User: What surface does this minibinder cover on its target, a PadR N-terminal domain-containing transcription regulator?

Target: MMNIEEYMKTEITNKLISTPMKLLLIIGLLYEETQEWPGVSEIYTQINRNTHVWYNWQDFFLQQGLIEIKETKSAVGSTKKIVILTEKGRKIYELLKDCMDRLALIENEK

Starting binder: DKANEELIEILEELIAFIEKLKEEAASDDENRGIVELLEQFLVNLDEYRMERLREEERERRRQ

The two are predicted to dock like this:
Amino acid sequence: MMNIEEYMKTEITNKLISTPMKLLLIIGLLYEETQEWPGVSEIYTQINRNTHVWYNWQDFFLQQGLIEIKETKSAVGSTKKIVILTEKGRKIYELLKDCMDRLALIENEK
Amino acid sequence: DKANEELIEILEELIAFIEKLKEEAASDDENRGIVELLEQFLVNLDEYRMERLREEERERRRQ
């Protein structure tokens, strides 16, 4: 059973996947786990709350058409930013996930 | 051994597929950043593949 935490700890992820690609992988994995697009705070949890990592790449993702950001209200009324993969973003995510799943499977067979 | 050979084969298949995707993305200047991400991923995959090949060669020479 490989959850998102386990994906982020593998040697393959750390050697092969650049920071922006790790962020796209995180967004897609959170969506598949919950069937809801994540808030930025949920992404921060996956990167040890290094918020500058997200903001270094947010504009790039928007400029390249890989994500959209929507604002909504939380249950307590505060503003929440939701990160959504676009069609392009999902294609990159699916590529990354397929690559990681195939490579991780072989490594675990050792 | 067999596991390492399977890994090299998968890496070669992934590299070829990603090169095709990069070529398709490069047809549109708006995808320049995506092409750069794919290029970096290809570099990383090829370096990993070459590392696996060198280890296979070293093991073969030990026998």

Advisor: It covers a largely helical surface, with hydrophobic residues such as the target's L16, M21, L95 and L103 bordered by charged ones such as K15 and R102. The binder meets it with two helices and their connecting loop. The structures and changes in binding all come from computation and may be mistaken.

User: The starting binder is the template, the best design so far. What do L38→M and F41→V do in its second helix?

Advisor: L38 only grazes the target's M21, I92 and L95, while F41 nestles among L16, I17, M21, L96 and C99. The variant is predicted to bind much worse, and no reliable bound structure emerges. Valine probably leaves the ring's space unfilled, though the two substitutions cannot be separated.

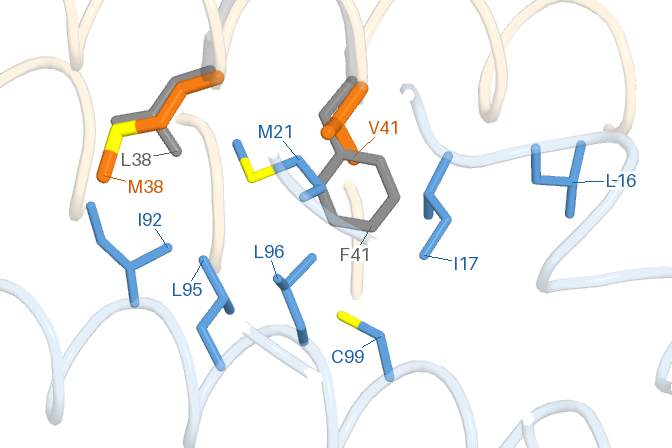
F41→V and L38→M near the target's M21, L95 and L96, with old side chains gray, new ones orange and target residues blue. Here and below, any dashes link polar atoms that lie close in one sampled model; the description keeps to bonds found in a majority of the models.

User: What about L14→I with N44→I?

Advisor: L14, in the first helix, rests against the target's C99 and L103. N44, in the second, touches the target's L16 and hydrogen-bonds to its backbone. Predicted affinity is far lower, with no dependable placement of the binder. Isoleucine's side chain cannot make that hydrogen bond, and its branching may fit poorly at 14.

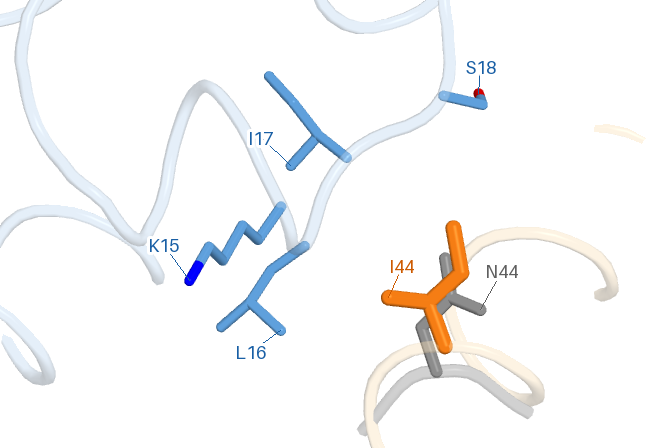
N44→I beside the target's K15, L16, I17 and S18.

User: And I18→G in the first helix?

Advisor: I18 leans on the target's L95. Predicted binding is improved, so this becomes the template. Glycine hardly reaches L95, but the binder's L14 now meets the target's D98, L21 meets K91, and E30 forms a backbone hydrogen bond with Q64. Glycine usually destabilizes helices, yet removing bulk here may let the binder settle more closely.

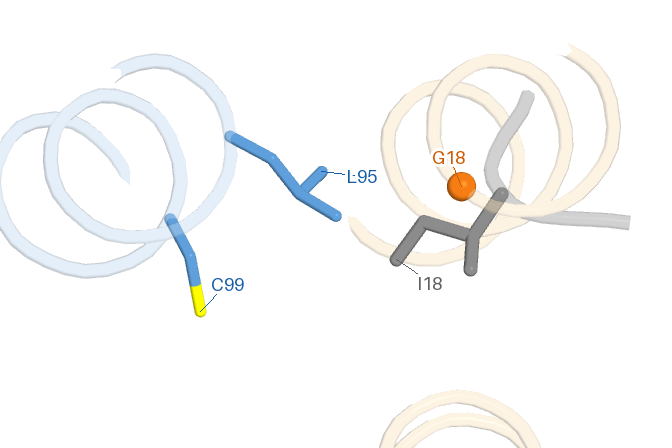
I18→G with the target's L95 and C99.

User: With G18 in place, what does D28→N do?

Advisor: D28 lies in the loop and makes no lasting contact with the target. Predicted binding is essentially unchanged, and the template stays. Asparagine is equally out of reach, so the charge here seems to matter little.

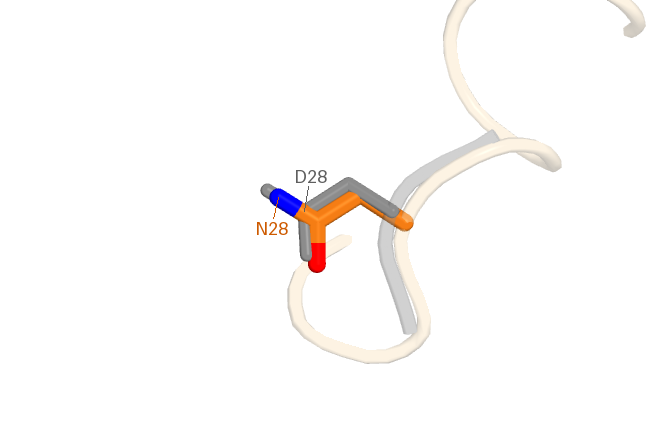
D28→N, with no target residue close enough to draw.

User: How do E13→D and F41→R fare?

Advisor: The binder's E13 forms a salt bridge with the target's R102, and F41 sits among M21, L95, L96 and C99. This pair is predicted to bind far worse, and its position on the target is uncertain. Arginine would bury a charge in a hydrophobic pocket, and the shorter aspartate might miss R102.

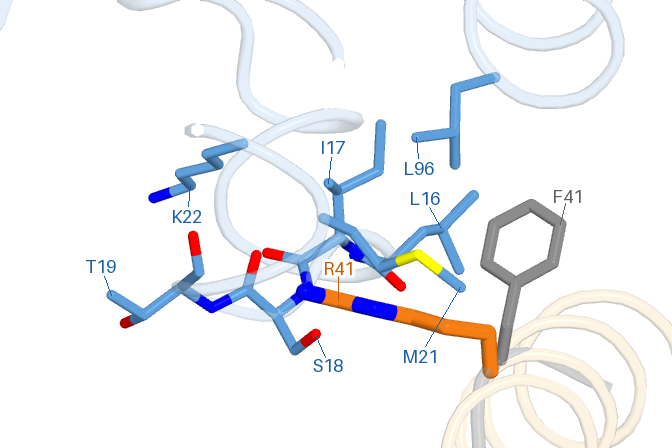
F41→R, laid onto the template's pose, near the target's L16, I17, M21 and L96.

User: Take I10→W with L21→Y, both in the first helix.

Advisor: I10 touches the target's R102, L103 and I106, and L21 touches K91 and L95. Predicted binding is sharply reduced. W10 contacts C99, R102 and L103, while Y21 only brushes K91. The binder's L7 gains I106, but E6 and L11 lose their contacts and E13 loses its salt bridge. One or both rings may be pushing the helix out of position.

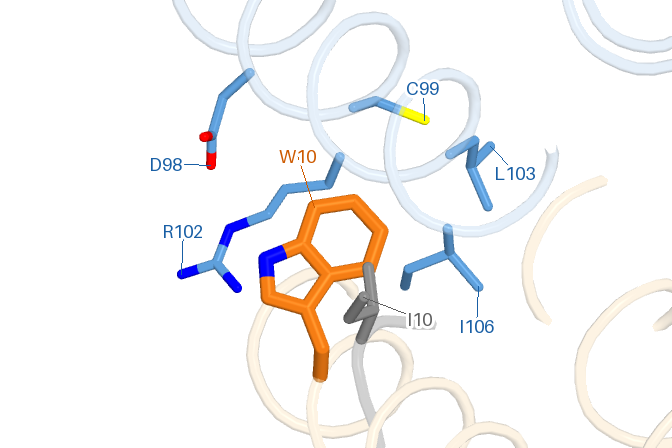
I10→W among the target's D98, C99, R102, L103 and I106.

User: What happens with L7→M and F17→W in the same helix?

Advisor: L7 lies against the target's L103, and F17 against L95. Predicted affinity is higher, and both substitutions join G18 in the template. M7 spans L103 and I106, while W17 covers E94, L95 and D98. The binder's Y48 also gains the target's I12, though L14 loses D98. The flexible methionine and broader ring plausibly cover more surface, but neither can be credited alone.

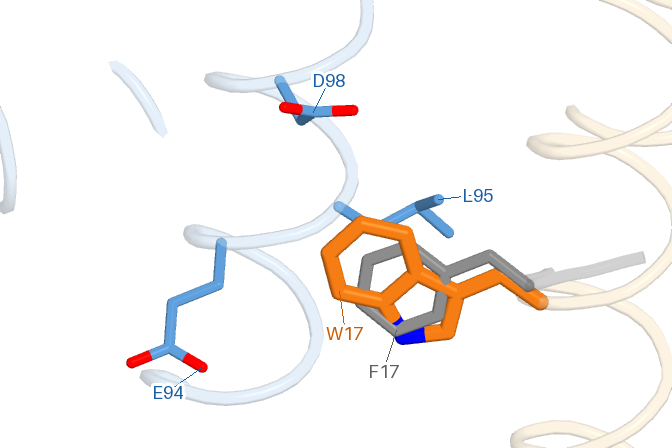
F17→W alongside the target's E94, L95 and D98.

User: What about K2→S and A3→I, near the binder's N-terminus?

Advisor: K2 has no persistent partner, and A3 just skims the target's I106. The variant is predicted to bind about as well as the template, which is kept. S2 stays clear of the target, while I3 reaches its K110. That peripheral contact is probably too exposed to add much.

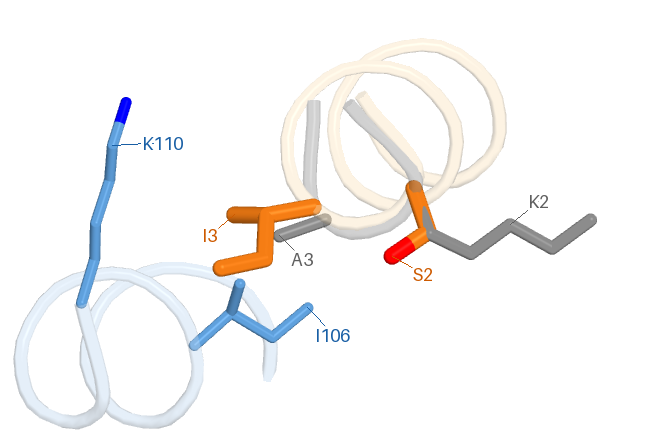
A3→I and K2→S, with the target's I106 and K110.

User: Suppose a round combines L14→D and L37→H.

Advisor: The binder's L14 contacts the target's C99 and L103, and L37, in the second helix, contacts P20, M21 and F60. Predicted affinity is much lower. D14 touches L95 and C99 and forms a salt bridge with R102, but sits near the like-charged D98. H37 meets W57 and F60, leaving P20 and M21. The salt bridge probably cannot repay the cost of putting polar groups on hydrophobic surfaces.

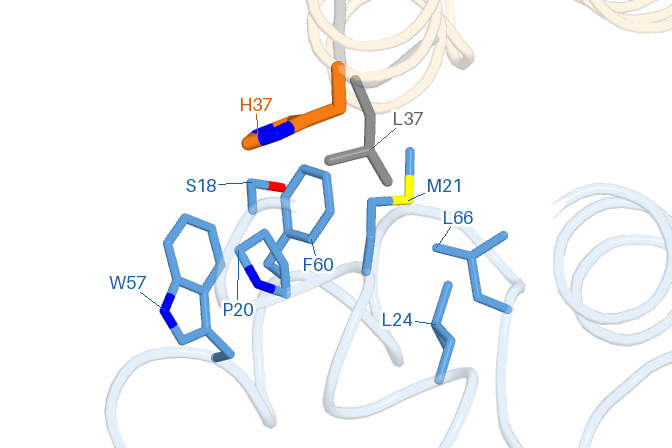
L37→H near the target's P20, M21, W57 and F60.

User: What does I10→G do by itself?

Advisor: I10 now rests on the target's R102 and L103. With glycine, the binder is predicted to bind worse. G10 scarcely touches R102, and the binder's E6 loses the target's I106, although L14 regains D98. The isoleucine seems to supply useful packing, and glycine may also loosen the helix.

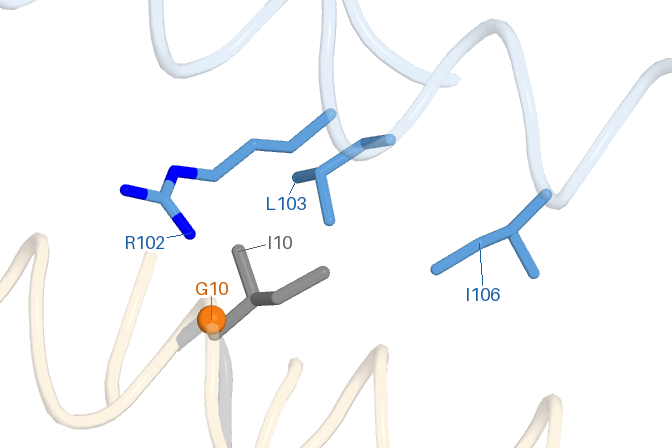
I10→G opposite the target's R102, L103 and I106.

User: And the charge reversal E6→K?

Advisor: E6, early in the first helix, lies against the target's I106. Predicted affinity is about the same, so E6 stays. Lysine touches I106 too, suggesting that this contact uses the side chain's carbon stem, whatever its charge.

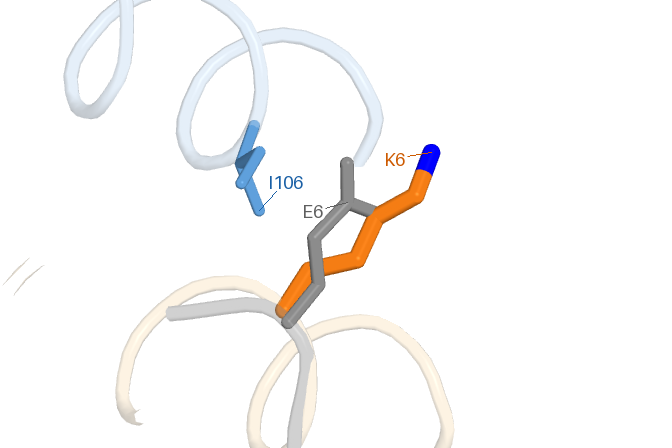
E6→K next to the target's I106.

User: How does L38→Y compare with the template?

Advisor: L38 makes only glancing contact with the target's M21 and L95. Predicted binding shows no real change, and leucine is retained. Y38 settles against I92 and L95, and the binder's I34 gains the target's K88, but F41 loses I17. There appears to be room for a ring, with gains and losses perhaps cancelling.

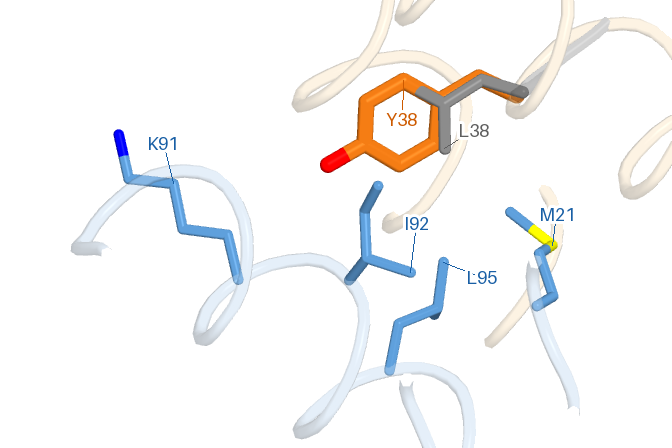
L38→Y among the target's M21, K91, I92 and L95.

User: What about L11→M with F41→W?

Advisor: The binder's L11 touches the target's L103, while F41 is surrounded by L16, I17, M21, L95, L96 and C99. Predicted binding is reduced. M11 keeps L103, but W41 loses L16 and I17, and the binder's N44 loses its hydrogen bond to L16. Tryptophan may be too large for this pocket, although an effect of M11 cannot be excluded.

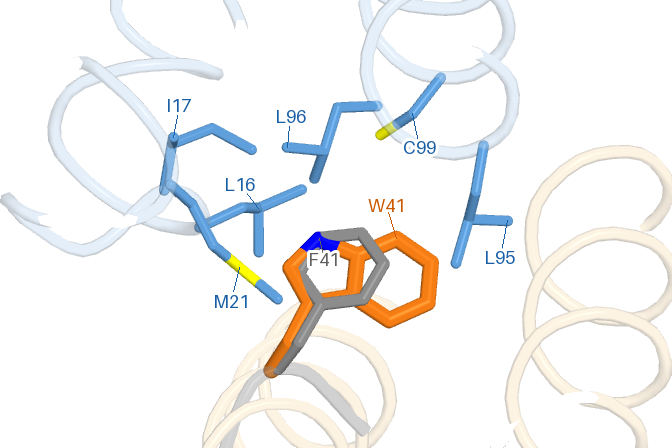
F41→W amid the target's L16, I17, M21, L95, L96 and C99.

User: What is the effect of I10→V?

Advisor: I10 contacts the target's R102 and L103. The variant is predicted to bind about equally well, leaving the template as it is. V10 keeps those partners and adds I106, while smaller contacts shift elsewhere. Valine apparently preserves the compact hydrophobic packing that glycine lacks and tryptophan may disrupt.

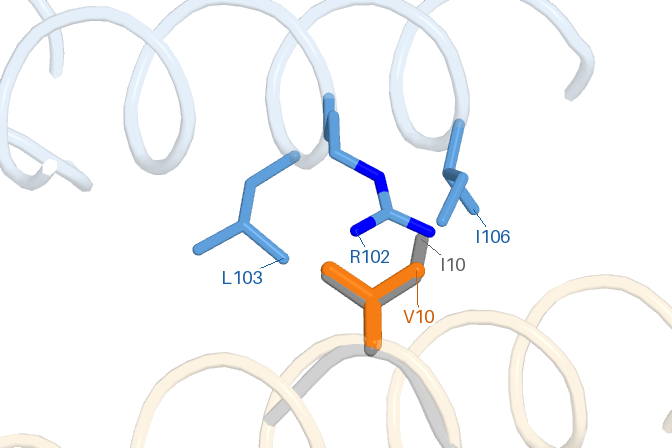
I10→V facing the target's R102, L103 and I106.

User: And R32→K, at the start of the second helix?

Advisor: R32 only brushes the target's Q64. Predicted binding is effectively unchanged, so arginine remains. Lysine keeps the charge and the same faint contact, which likely explains the result, although the binder's F41 loses the target's I17.

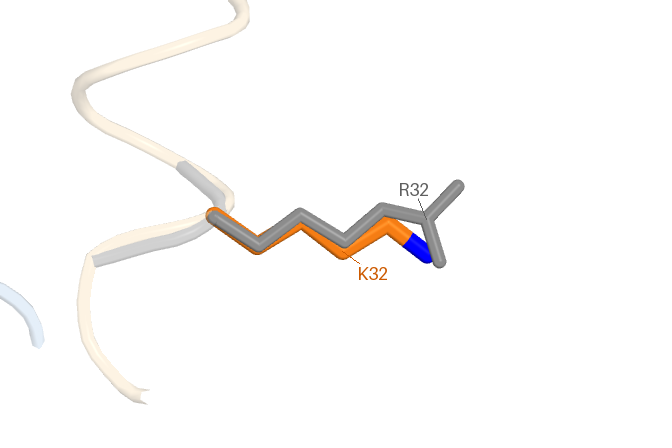
R32→K, with no target residue near enough to be shown.

User: What do N31→S and Y48→N do?

Advisor: N31, in the loop, hydrogen-bonds to the target's K88, and Y48, in the second helix, lies across I12, K15 and L16. Predicted binding is greatly reduced, and no trustworthy complex is obtained. Serine may fall short of K88, and asparagine cannot cover what the ring does, so either or both could be responsible.

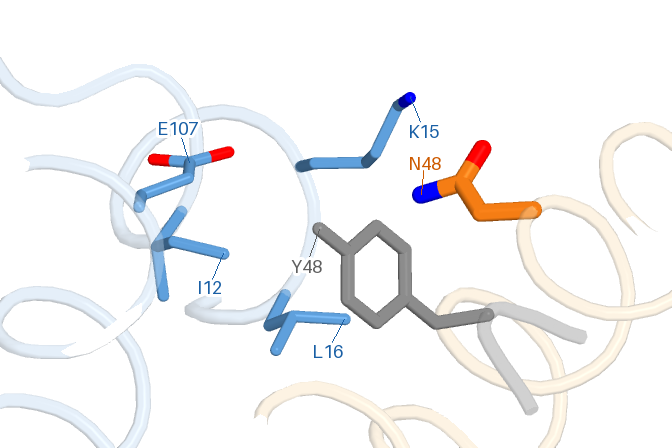
Y48→N, laid onto the template's pose, near the target's I12, K15, L16 and E107.

User: Which design comes out best overall?

Advisor: The template carrying I18→G, L7→M and F17→W. It is predicted to bind far better than the starting binder, and its modelled interface is confident.

Final binder: DKANEEMIEILEELIAWGEKLKEEAASDDENRGIVELLEQFLVNLDEYRMERLREEERERRRQ

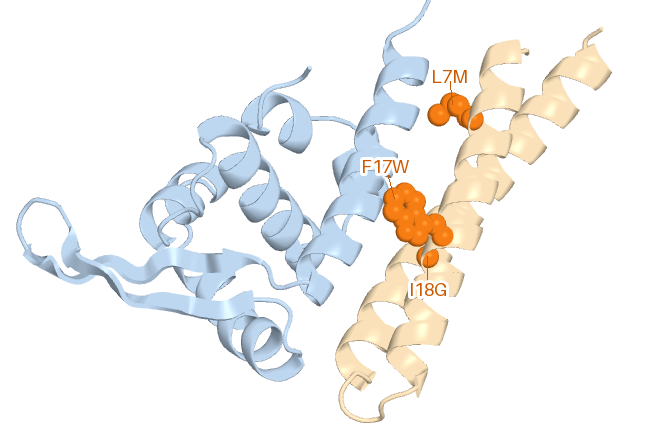
The whole final complex, with the target pale blue, the binder pale orange and side chains that differ from the start as orange spheres.

User: So what does this target want from a binder?

Advisor: The predictions favor a hydrophobic face with well-matched side-chain sizes. In the binder's second helix, that means phenylalanine at 41 in the pocket around the target's M21, L96 and C99, leucine at 37 against P20 and F60, and tyrosine at 48 over I12 and L16. In the first helix, they favor isoleucine or valine at 10 and leucines at 11 and 14 near the target's L103, leucine at 21, glycine over isoleucine at 18, and the pairing of M7 with W17.

Around this core, the best design keeps salt bridges from its E13 and E51 to the target's R102 and K15, hydrogen bonds from N31 and N44 to K88 and the L16 backbone, and backbone hydrogen bonds to Q64. Binder positions 2, 3, 6, 28, 32 and 38 tolerate the neutral-scoring substitutions described.

The predictions argue against glycine at 10. They also caution against shrinking, enlarging or charging F41, polar groups at 14 and 37, large rings at 10 and 21, and giving up N44 or Y48, though these warnings come from paired substitutions and are less certain for any one position.